Biochemist: The target is a FecR protein domain-containing protein from the Parcubacteria group, possibly just one domain of it: MKESSVIIFATTTVLNIKSELKAQQKISILPGQNVKFDDLRINFQDKKPIEFGKNSFFNFKLLAPKAEVHVGEATTLRGQILAKKIKIEKVSVLGKEEFLVKDGDSEKIVEDQGLKFIVNEIIILFAEEATSIDVQNTVFPFGGSIIGIIPQPKIYKIEVQTTTVSELNNIIFQLRNSGNPLIIAVTQNFVE

The starting binder is a nanobody: QVQLQESGGGVVGPGGSLRLACAFSGRTSSIFVMAWFRQTPGEERDFVAAIAWSDGFTSYGDFVEGRFTITRDNAKNTVNLQMNFLKPEDTADYYCAALAYDEDNELYFYWGQGTQVTVSS

In silico complex, binder last:
């Protein structure tokens, strides 16, 4: 009989991990009642694969731009994940919450022609056959980082380094006209 | 929630035309993209066409070869697919889809029920 472990963070926590991040099975790592997932941040700076075990539940922001993330069977990852590649085993769930406008991002809301959107985020719908490598290769030339994923259909929220509407729209234009058959749609992250 | 209902499917001879329509309702102000996909039995859904809702930018699957046109009608909350020069291989169930925020303000991809297009040889 295997025991389950629950780790709850009661306050804003930033973990900077240099070399190895592995979670065994039946583990939950969650923000506490008044802590949002965005306030629990794990920064992983190495290229070694990150392993999340089976039957687990994680709700945090993971920034691992150089690493592959391997998600075990029946594991739920909510919040935001940035990774070089994400491998998801059967019935794993990738979180829906990463597409909400967050506290602290309000300074990046811009308005153009009556529409409000986050000046440094884009939403890309990819063809079903696109791999995580295809996605990374698509956004890397623009300084893009994956900050949210819906795996079916393949919807990616991408953070870019733009500070103006013109810069953001130029990236969207280039993606739309790249001739890349894996890109179904590209648009701003609109807010209401 | 966004609700989608396709119409306009049917049977047509090779070289013929059909116009599909997708009516959508619910939280329509949050729509990012409207799209059409198609599926034949035993296969994955194929991308047909998409239109970015804010500015009308369109994209098409390679097999379309200029034969289909996606358009929007913001006043009627519909998206249409004009299909011309239909071939037997265009026979499939055609699905309307929408990328929009759900009730929790998270991005979600909504599917319609489908409408059958049959091109008889």
């Amino acid at each position: 009989m295997k025991e389950s472990s629950v780790i709850i963070f009661a306050t804003t926590t930033v973990l900077n991990i240099k070399s190895e991040l592995k979670a065994q099975q039946k583990i939950s790592i969650l923000p506490g009642q008044n802590v949002k997932f965005d306030d629990l941040r794990i920064n992983f700076q190495d290229k070694k694969p990150i392993e999340f075990g089976k039957n687990s539940f994680f709700n945090f922001k993971l920034l691992a731009p150089k690493a592959e993330v391997h998600v075990g069977e029946a594991t739920t990852l909510r919040g935001q994940i940035l990774a070089k590649k994400i491998k998801i085993e059967k019935v794993s769930v990738l979180g829906k919450e990463e597409f909400l406008v967050k506290d602290g991002d309000s300074e990046k809301i811009v308005e153009d022609q009556g529409l409000k959107f986050i000046v440094n985020e884009i939403i890309i719908l990819f063809a079903e056959e696109a791999t995580s490598i295809d996605v990374q290769n698509t956004v890397f030339p623009f300084g893009g980082s994956i900050i949210g994923i819906i795996p079916q259909p393949k919807i990616y929220k991408i953070e870019v380094q733009t500070t103006t509407v013109s810069e953001l729209n130029n990236i969207i234009f280039q993606l739309r006209n790249s001739g890349n058959p894996l890109i179904i749609a590209v648009t701003q992250n609109f807010v209401e | 929630q966004v609700q989608l209902q396709e119409s306009g499917g049917g049977v047509v001879g090779p070289g013929g035309s059909l116009r599909l329509a997708c009516a959508f309702s619910g939280r329509t102000s949050s729509i990012f993209v409207m799209a059409w996909f198609r599926q034949t039995p035993g296969e994955e859904r194929d991308f047909v066409a998409a239109i970015a809702w804010s500015d009308g930018f369109t994209s098409y699957g390679d097999f379309v070869e200029g034969r289909f046109t996606i358009t929007r009608d913001n006043a009627k909350n519909t998206v249409n697919l004009q299909m011309n020069f239909l071939k037997p291989e265009d026979t499939a169930d055609y699905y309307c889809a929408a990328l929009a925020y759900d009730e929790d303000n998270e991005l979600y991809f909504y599917w319609g029920q489908g409408t059958q297009v049959t091109v008889s040889s």

Numbering each chain sequentially, rather than by an antibody scheme, how does it sit?

Structural biologist: Every structure and outcome here is computed, not measured. Binder F32 in CDR1 rests on target I123, T187, N189 and F190, while framework F37 and F47 cover target I184. CDR3 lies against a hydrophobic patch of target I123, L125, P153 and I155. Salt bridges join binder R27 to target E192 and binder D55 to target R176.

Biochemist: What about A to I at position 50, D to G at 55 and L to F at 107?

Structural biologist: That variant is predicted to bind much more weakly, with no reliable pose. Originally, A50 grazes target I184, D55 pairs with target R176 and L107 touches target I123. Losing the salt bridge may hurt, but the three changes can't be separated.

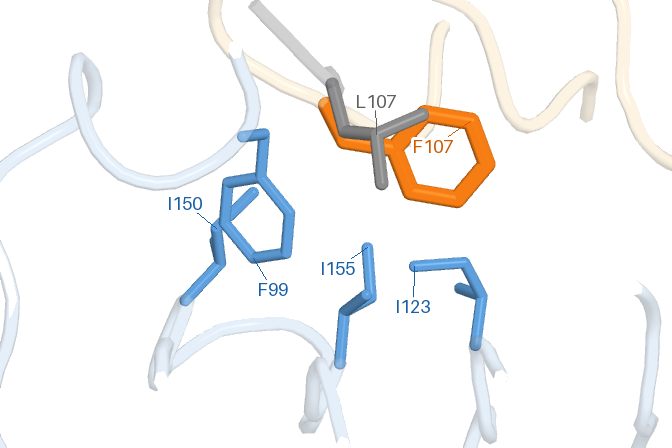
L to F at 107 near target I123, I150 and I155, overlaid on the earlier pose, with the old side chain gray, the new orange and target residues blue. In every panel, a dashed line is a polar contact in that particular model; the text follows the consensus of the predictions, so the two can differ.

Biochemist: And S to D at 54 with E to T at 106?

Structural biologist: Predicted binding is worse, and the placement is uncertain. S54 starts against target F190, and E106 against target L100. A charge beside that aromatic ring could be unwelcome, though either change may be responsible.

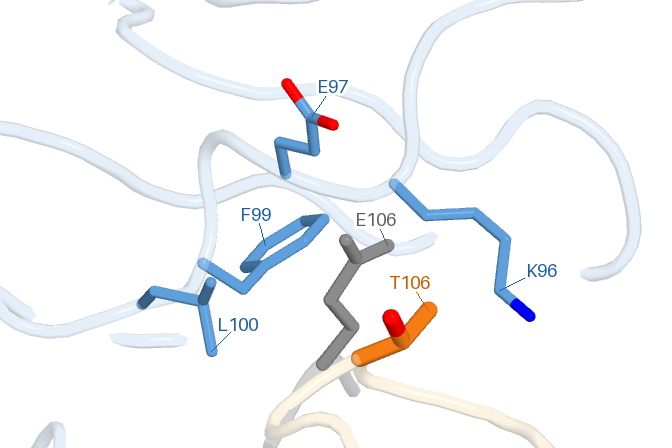
E to T at 106 near target F99 and L100, overlaid on the earlier pose.

Biochemist: F to L at 109, in CDR3?

Structural biologist: It is predicted to impair binding. The ring spans target L125, P153 and I155, whereas leucine yields no dependable pose. Perhaps the patch needs a broad, flat side chain as well as a hydrophobic one.

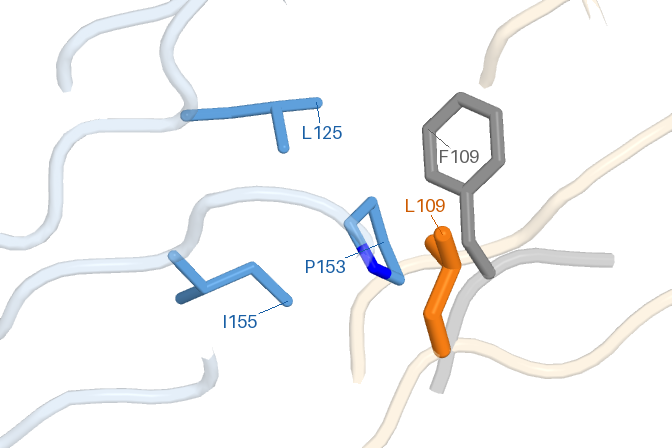
F to L at 109, with target L125, P153 and I155.

Biochemist: What does D to Y at 55 do alone?

Structural biologist: The variant is predicted to bind far worse. Tyrosine can't replace aspartate's charge pairing with target R176, and the model no longer settles on a pose. I infer that a small acid suits this CDR2 site.

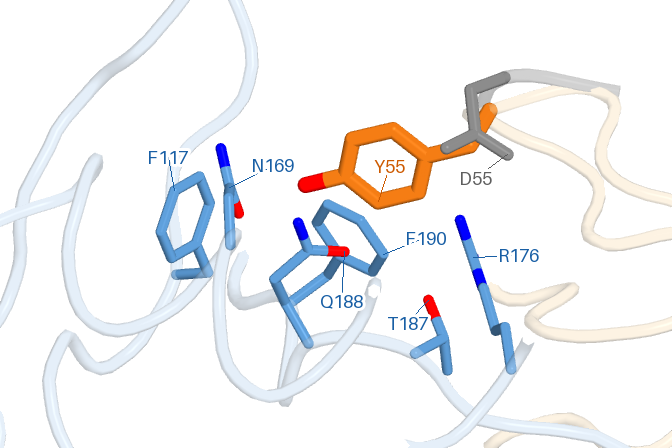
D to Y at 55 near target R176, overlaid on the earlier pose.

Biochemist: Take R to L at 27, S to N at 29 and F to Y at 109.

Structural biologist: Together they are predicted to impair binding severely, leaving the docking unresolved. Leucine can't make R27's salt bridge to target E192, which S29 also brushes, and tyrosine brings a hydroxyl to the ring that covers the hydrophobic patch. Any of these could contribute. The starting sequence remains the working design.

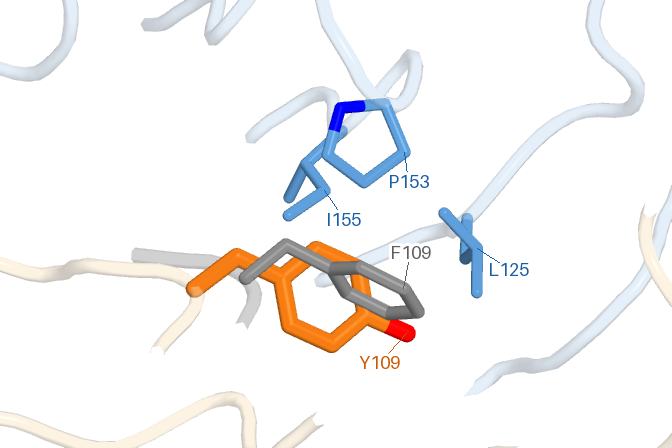
F to Y at 109, with target L125, P153 and I155.

Biochemist: How about S to N at 54 and F to Y at 57, both in CDR2?

Structural biologist: This pair is predicted to bind more tightly, and becomes the working design. N54 keeps serine's contact with target F190 and also reaches target L115. Y57 still lies against target R176, adding a hydrogen bond to its backbone.

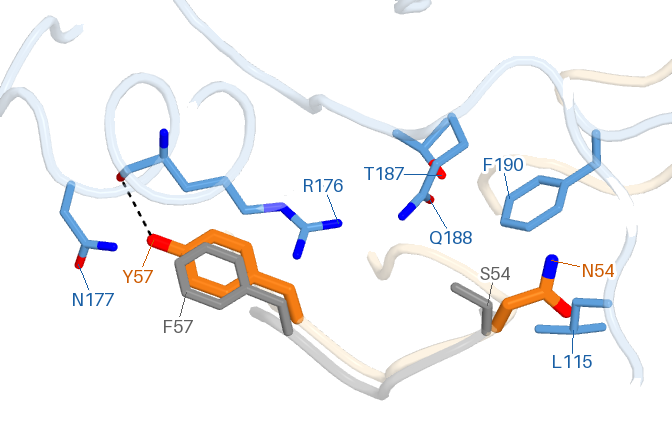
S to N at 54 and F to Y at 57, with target L115, R176 and F190.

Biochemist: Then Y to I at 101, in CDR3?

Structural biologist: Isoleucine is predicted to improve binding, so it is carried forward. Tyrosine's hydrogen bond to target N189 gives way to nonpolar contact with target V191. Binder N105 also gains contact with V191 and a hydrogen bond to the backbone of target E192, while binder F37 picks up target I184. The benefit may partly come from the loop resettling.

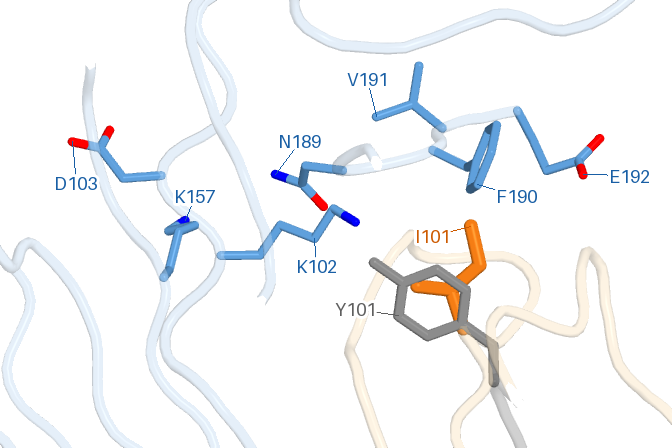
Y to I at 101, with target N189, V191 and E192.

Biochemist: Suppose Y goes back to F at 57.

Structural biologist: Predicted binding is about the same. The ring stays against target R176 without the backbone hydrogen bond. The hydroxyl therefore seems dispensable, which points toward N54 for the earlier gain. The working design keeps Y57.

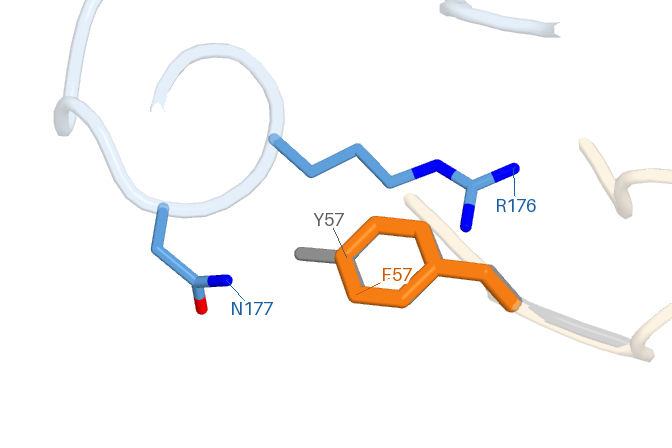
Y to F at 57, with target R176 and N177.

Biochemist: R to K at 27, M to V at 34 and I to K at 101?

Structural biologist: They are predicted to leave binding essentially unchanged, and aren't adopted. R27 has no stable contact in the working design, while K27 pairs with target E192. Position 34 makes no lasting contact either way. K101 trades target V191 for hydrogen bonds to N189 and the F190 backbone. However, binder N105 loses its contacts and binder E106 nears the like-charged target D38, so gains and losses may cancel.

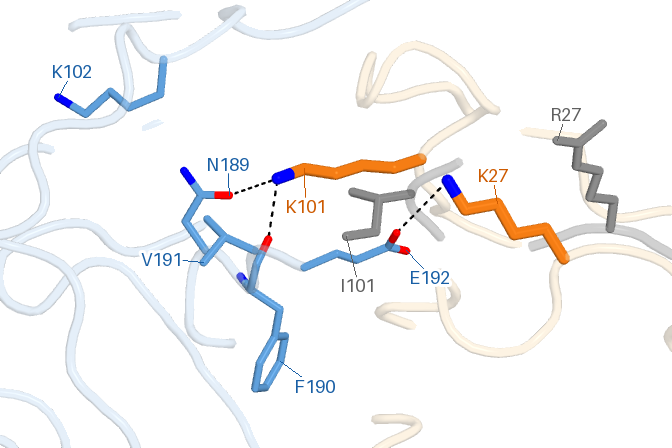
I to K at 101 and R to K at 27, with target N189, F190 and E192.

Biochemist: What happens with N to M at 54?

Structural biologist: Methionine is predicted to bind much more weakly. It retains target L115 and F190 and adds D112, Q113 and F117, so the contacts don't explain the drop. Possibly a long nonpolar chain fits this partly polar spot poorly.

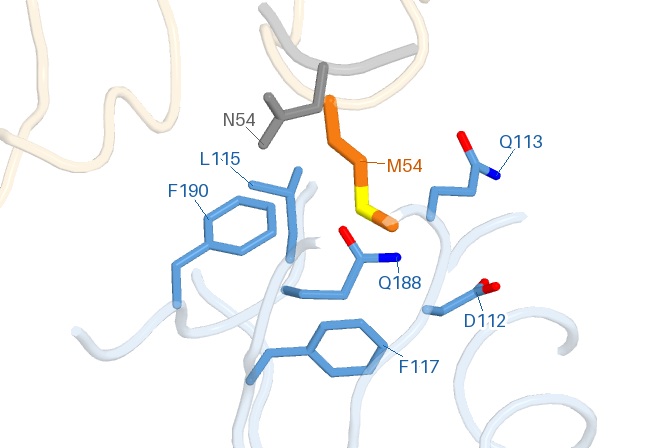
N to M at 54, with target D112, Q113, L115, F117 and F190.

Biochemist: Consider R to K at 27, S to N at 30 and I to K at 101.

Structural biologist: This combination is predicted to bind better, and all three enter the working design. N30 in CDR1 rests on target F190, which serine only skims. K101 exchanges isoleucine's contact with target V191 for hydrogen bonds to N189 and the F190 backbone, plus a salt bridge to target D103. K27, like R27, holds no steady partner. Binder N105 loses its contacts, and binder F32 leaves target T187.

The earlier variant with both lysines makes N30 a plausible contributor, but it also differs at 34, so the credit stays shared.

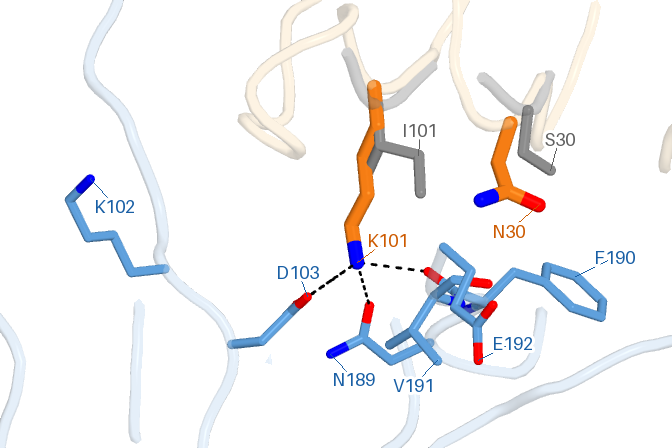
I to K at 101 and S to N at 30, with target D103, N189 and F190.

Biochemist: S to T at 29, Y to W at 108 and Y to T at 110?

Structural biologist: No real difference in binding is predicted, and the working design stands. T29 meets target E192 as serine does. W108 gives up tyrosine's contacts with target E98 and L100, merely brushing target K96. Neither residue at 110 engages the target consistently.

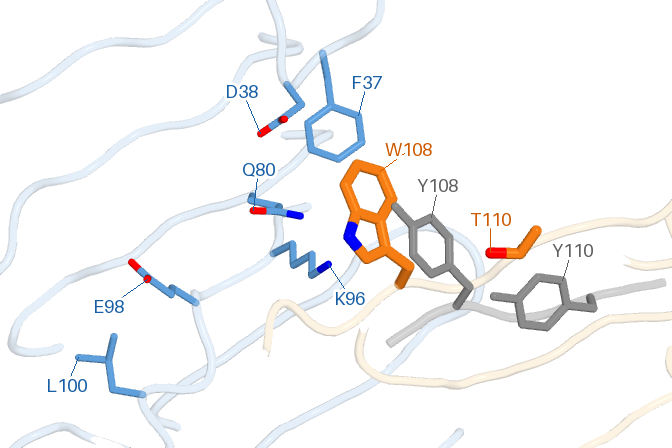
Y to W at 108 and Y to T at 110, with target K96, E98 and L100.

Biochemist: And V to S at 33, A to P at 50 and Y to V at 108?

Structural biologist: Binding is predicted to be far worse, with no trustworthy pose. In the working design, V33 touches target A185, A50 grazes target I184, and Y108 meets target E98 and L100. Serine is more polar than valine, and proline could distort the strand at the base of CDR2, but neither effect is isolated.

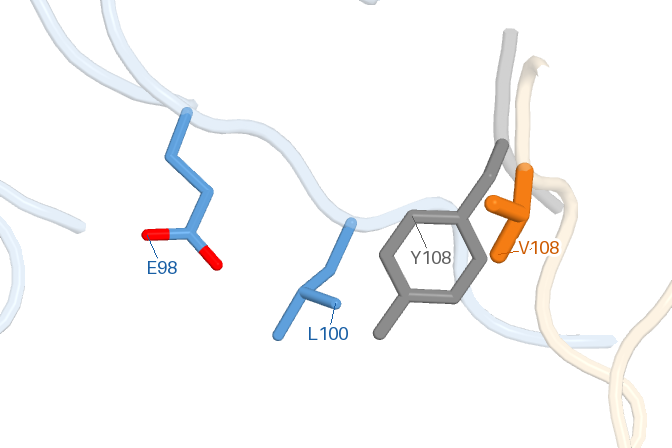
Y to V at 108, with target E98 and L100.

Biochemist: Y to R at 108 by itself?

Structural biologist: The variant is predicted to bind about equally well and isn't kept. Arginine forms no persistent contact, even with acidic target E98, and binder E106 comes off target L100. Tyrosine's contacts here apparently contribute little.

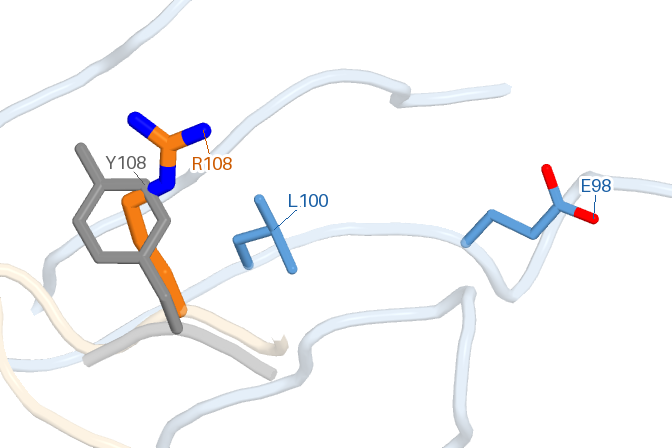
Y to R at 108, with target E98 and L100.

Biochemist: In CDR1, N to W at 30 with F to L at 32?

Structural biologist: These are predicted to impair binding. W30 extends beyond target F190 to L115 and V191, hydrogen bonding to the V191 backbone. But L32 touches only target T187, losing phenylalanine's hold on I123, N189 and F190, and binder E106 leaves target L100. Losing the ring may outweigh the additions, though tryptophan could also be at fault.

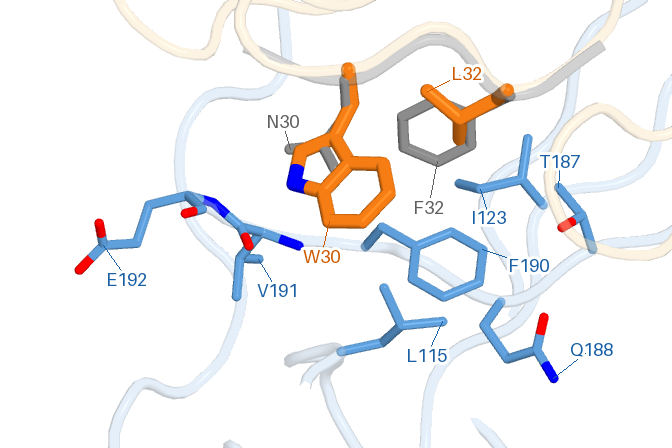
N to W at 30 and F to L at 32, with target L115, I123, T187, F190 and V191.

Biochemist: A to Y at 52 with N to Y at 54?

Structural biologist: The pair is predicted to bind more weakly. Where alanine grazes target R176 and T187, Y52 presses on both, plus A185 and V186, and hydrogen bonds to the V186 backbone. Y54 spreads beyond target L115 and F190 to Q113, F117 and Q188, hydrogen bonding to D112.

Meanwhile, binder F32 and V33 gain target T187, V33 leaves target A185, and binder Y57 and S59 lose their hydrogen bonds to the backbones of target R176 and I184. The two rings may push CDR2 out of position.

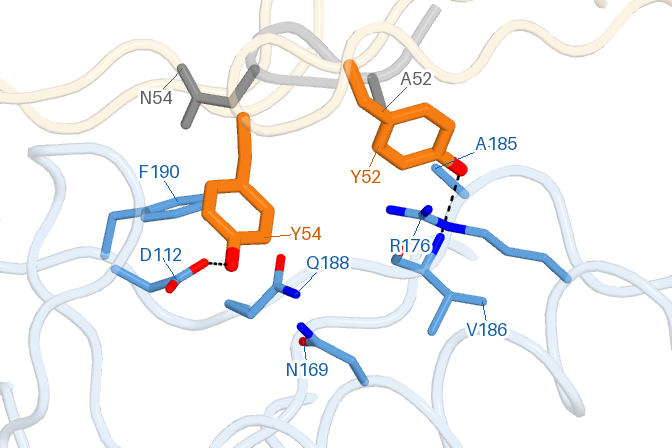
A to Y at 52 and N to Y at 54, with target D112, R176, V186 and F190.

Biochemist: Which design is best overall?

Structural biologist: The working design with K27, N30, N54, Y57 and K101. It is predicted to bind far more tightly than the start, with a confidently modelled interface: QVQLQESGGGVVGPGGSLRLACAFSGKTSNIFVMAWFRQTPGEERDFVAAIAWNDGYTSYGDFVEGRFTITRDNAKNTVNLQMNFLKPEDTADYYCAALAKDEDNELYFYWGQGTQVTVSS

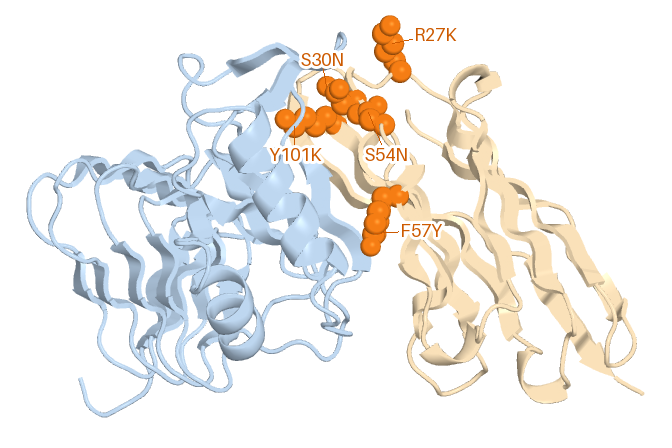
The final complex, with the target pale blue, the binder pale orange and side chains that differ from the start as orange spheres.

Biochemist: So what does this target want from a binder?

Structural biologist: The predictions favor a small acid at binder position 55 facing target R176, and phenylalanine at 109 on target P153 and I155. They favor asparagine at 54 beside target L115 and F190 and, less certainly, asparagine at 30 and phenylalanine at 32 against that same F190. At 101, isoleucine suits target V191, while lysine, alongside other changes, suits target D103 and N189. The best design also keeps nonpolar V33, F37, F47, L99 and L107 on the target's hydrophobic strands.

Position 57 accepts either ring tried, and 108 tolerates arginine. The predictions argue against losing the acid at 55, shrinking 109 or putting bulky side chains at 54, even when they touch more of the target.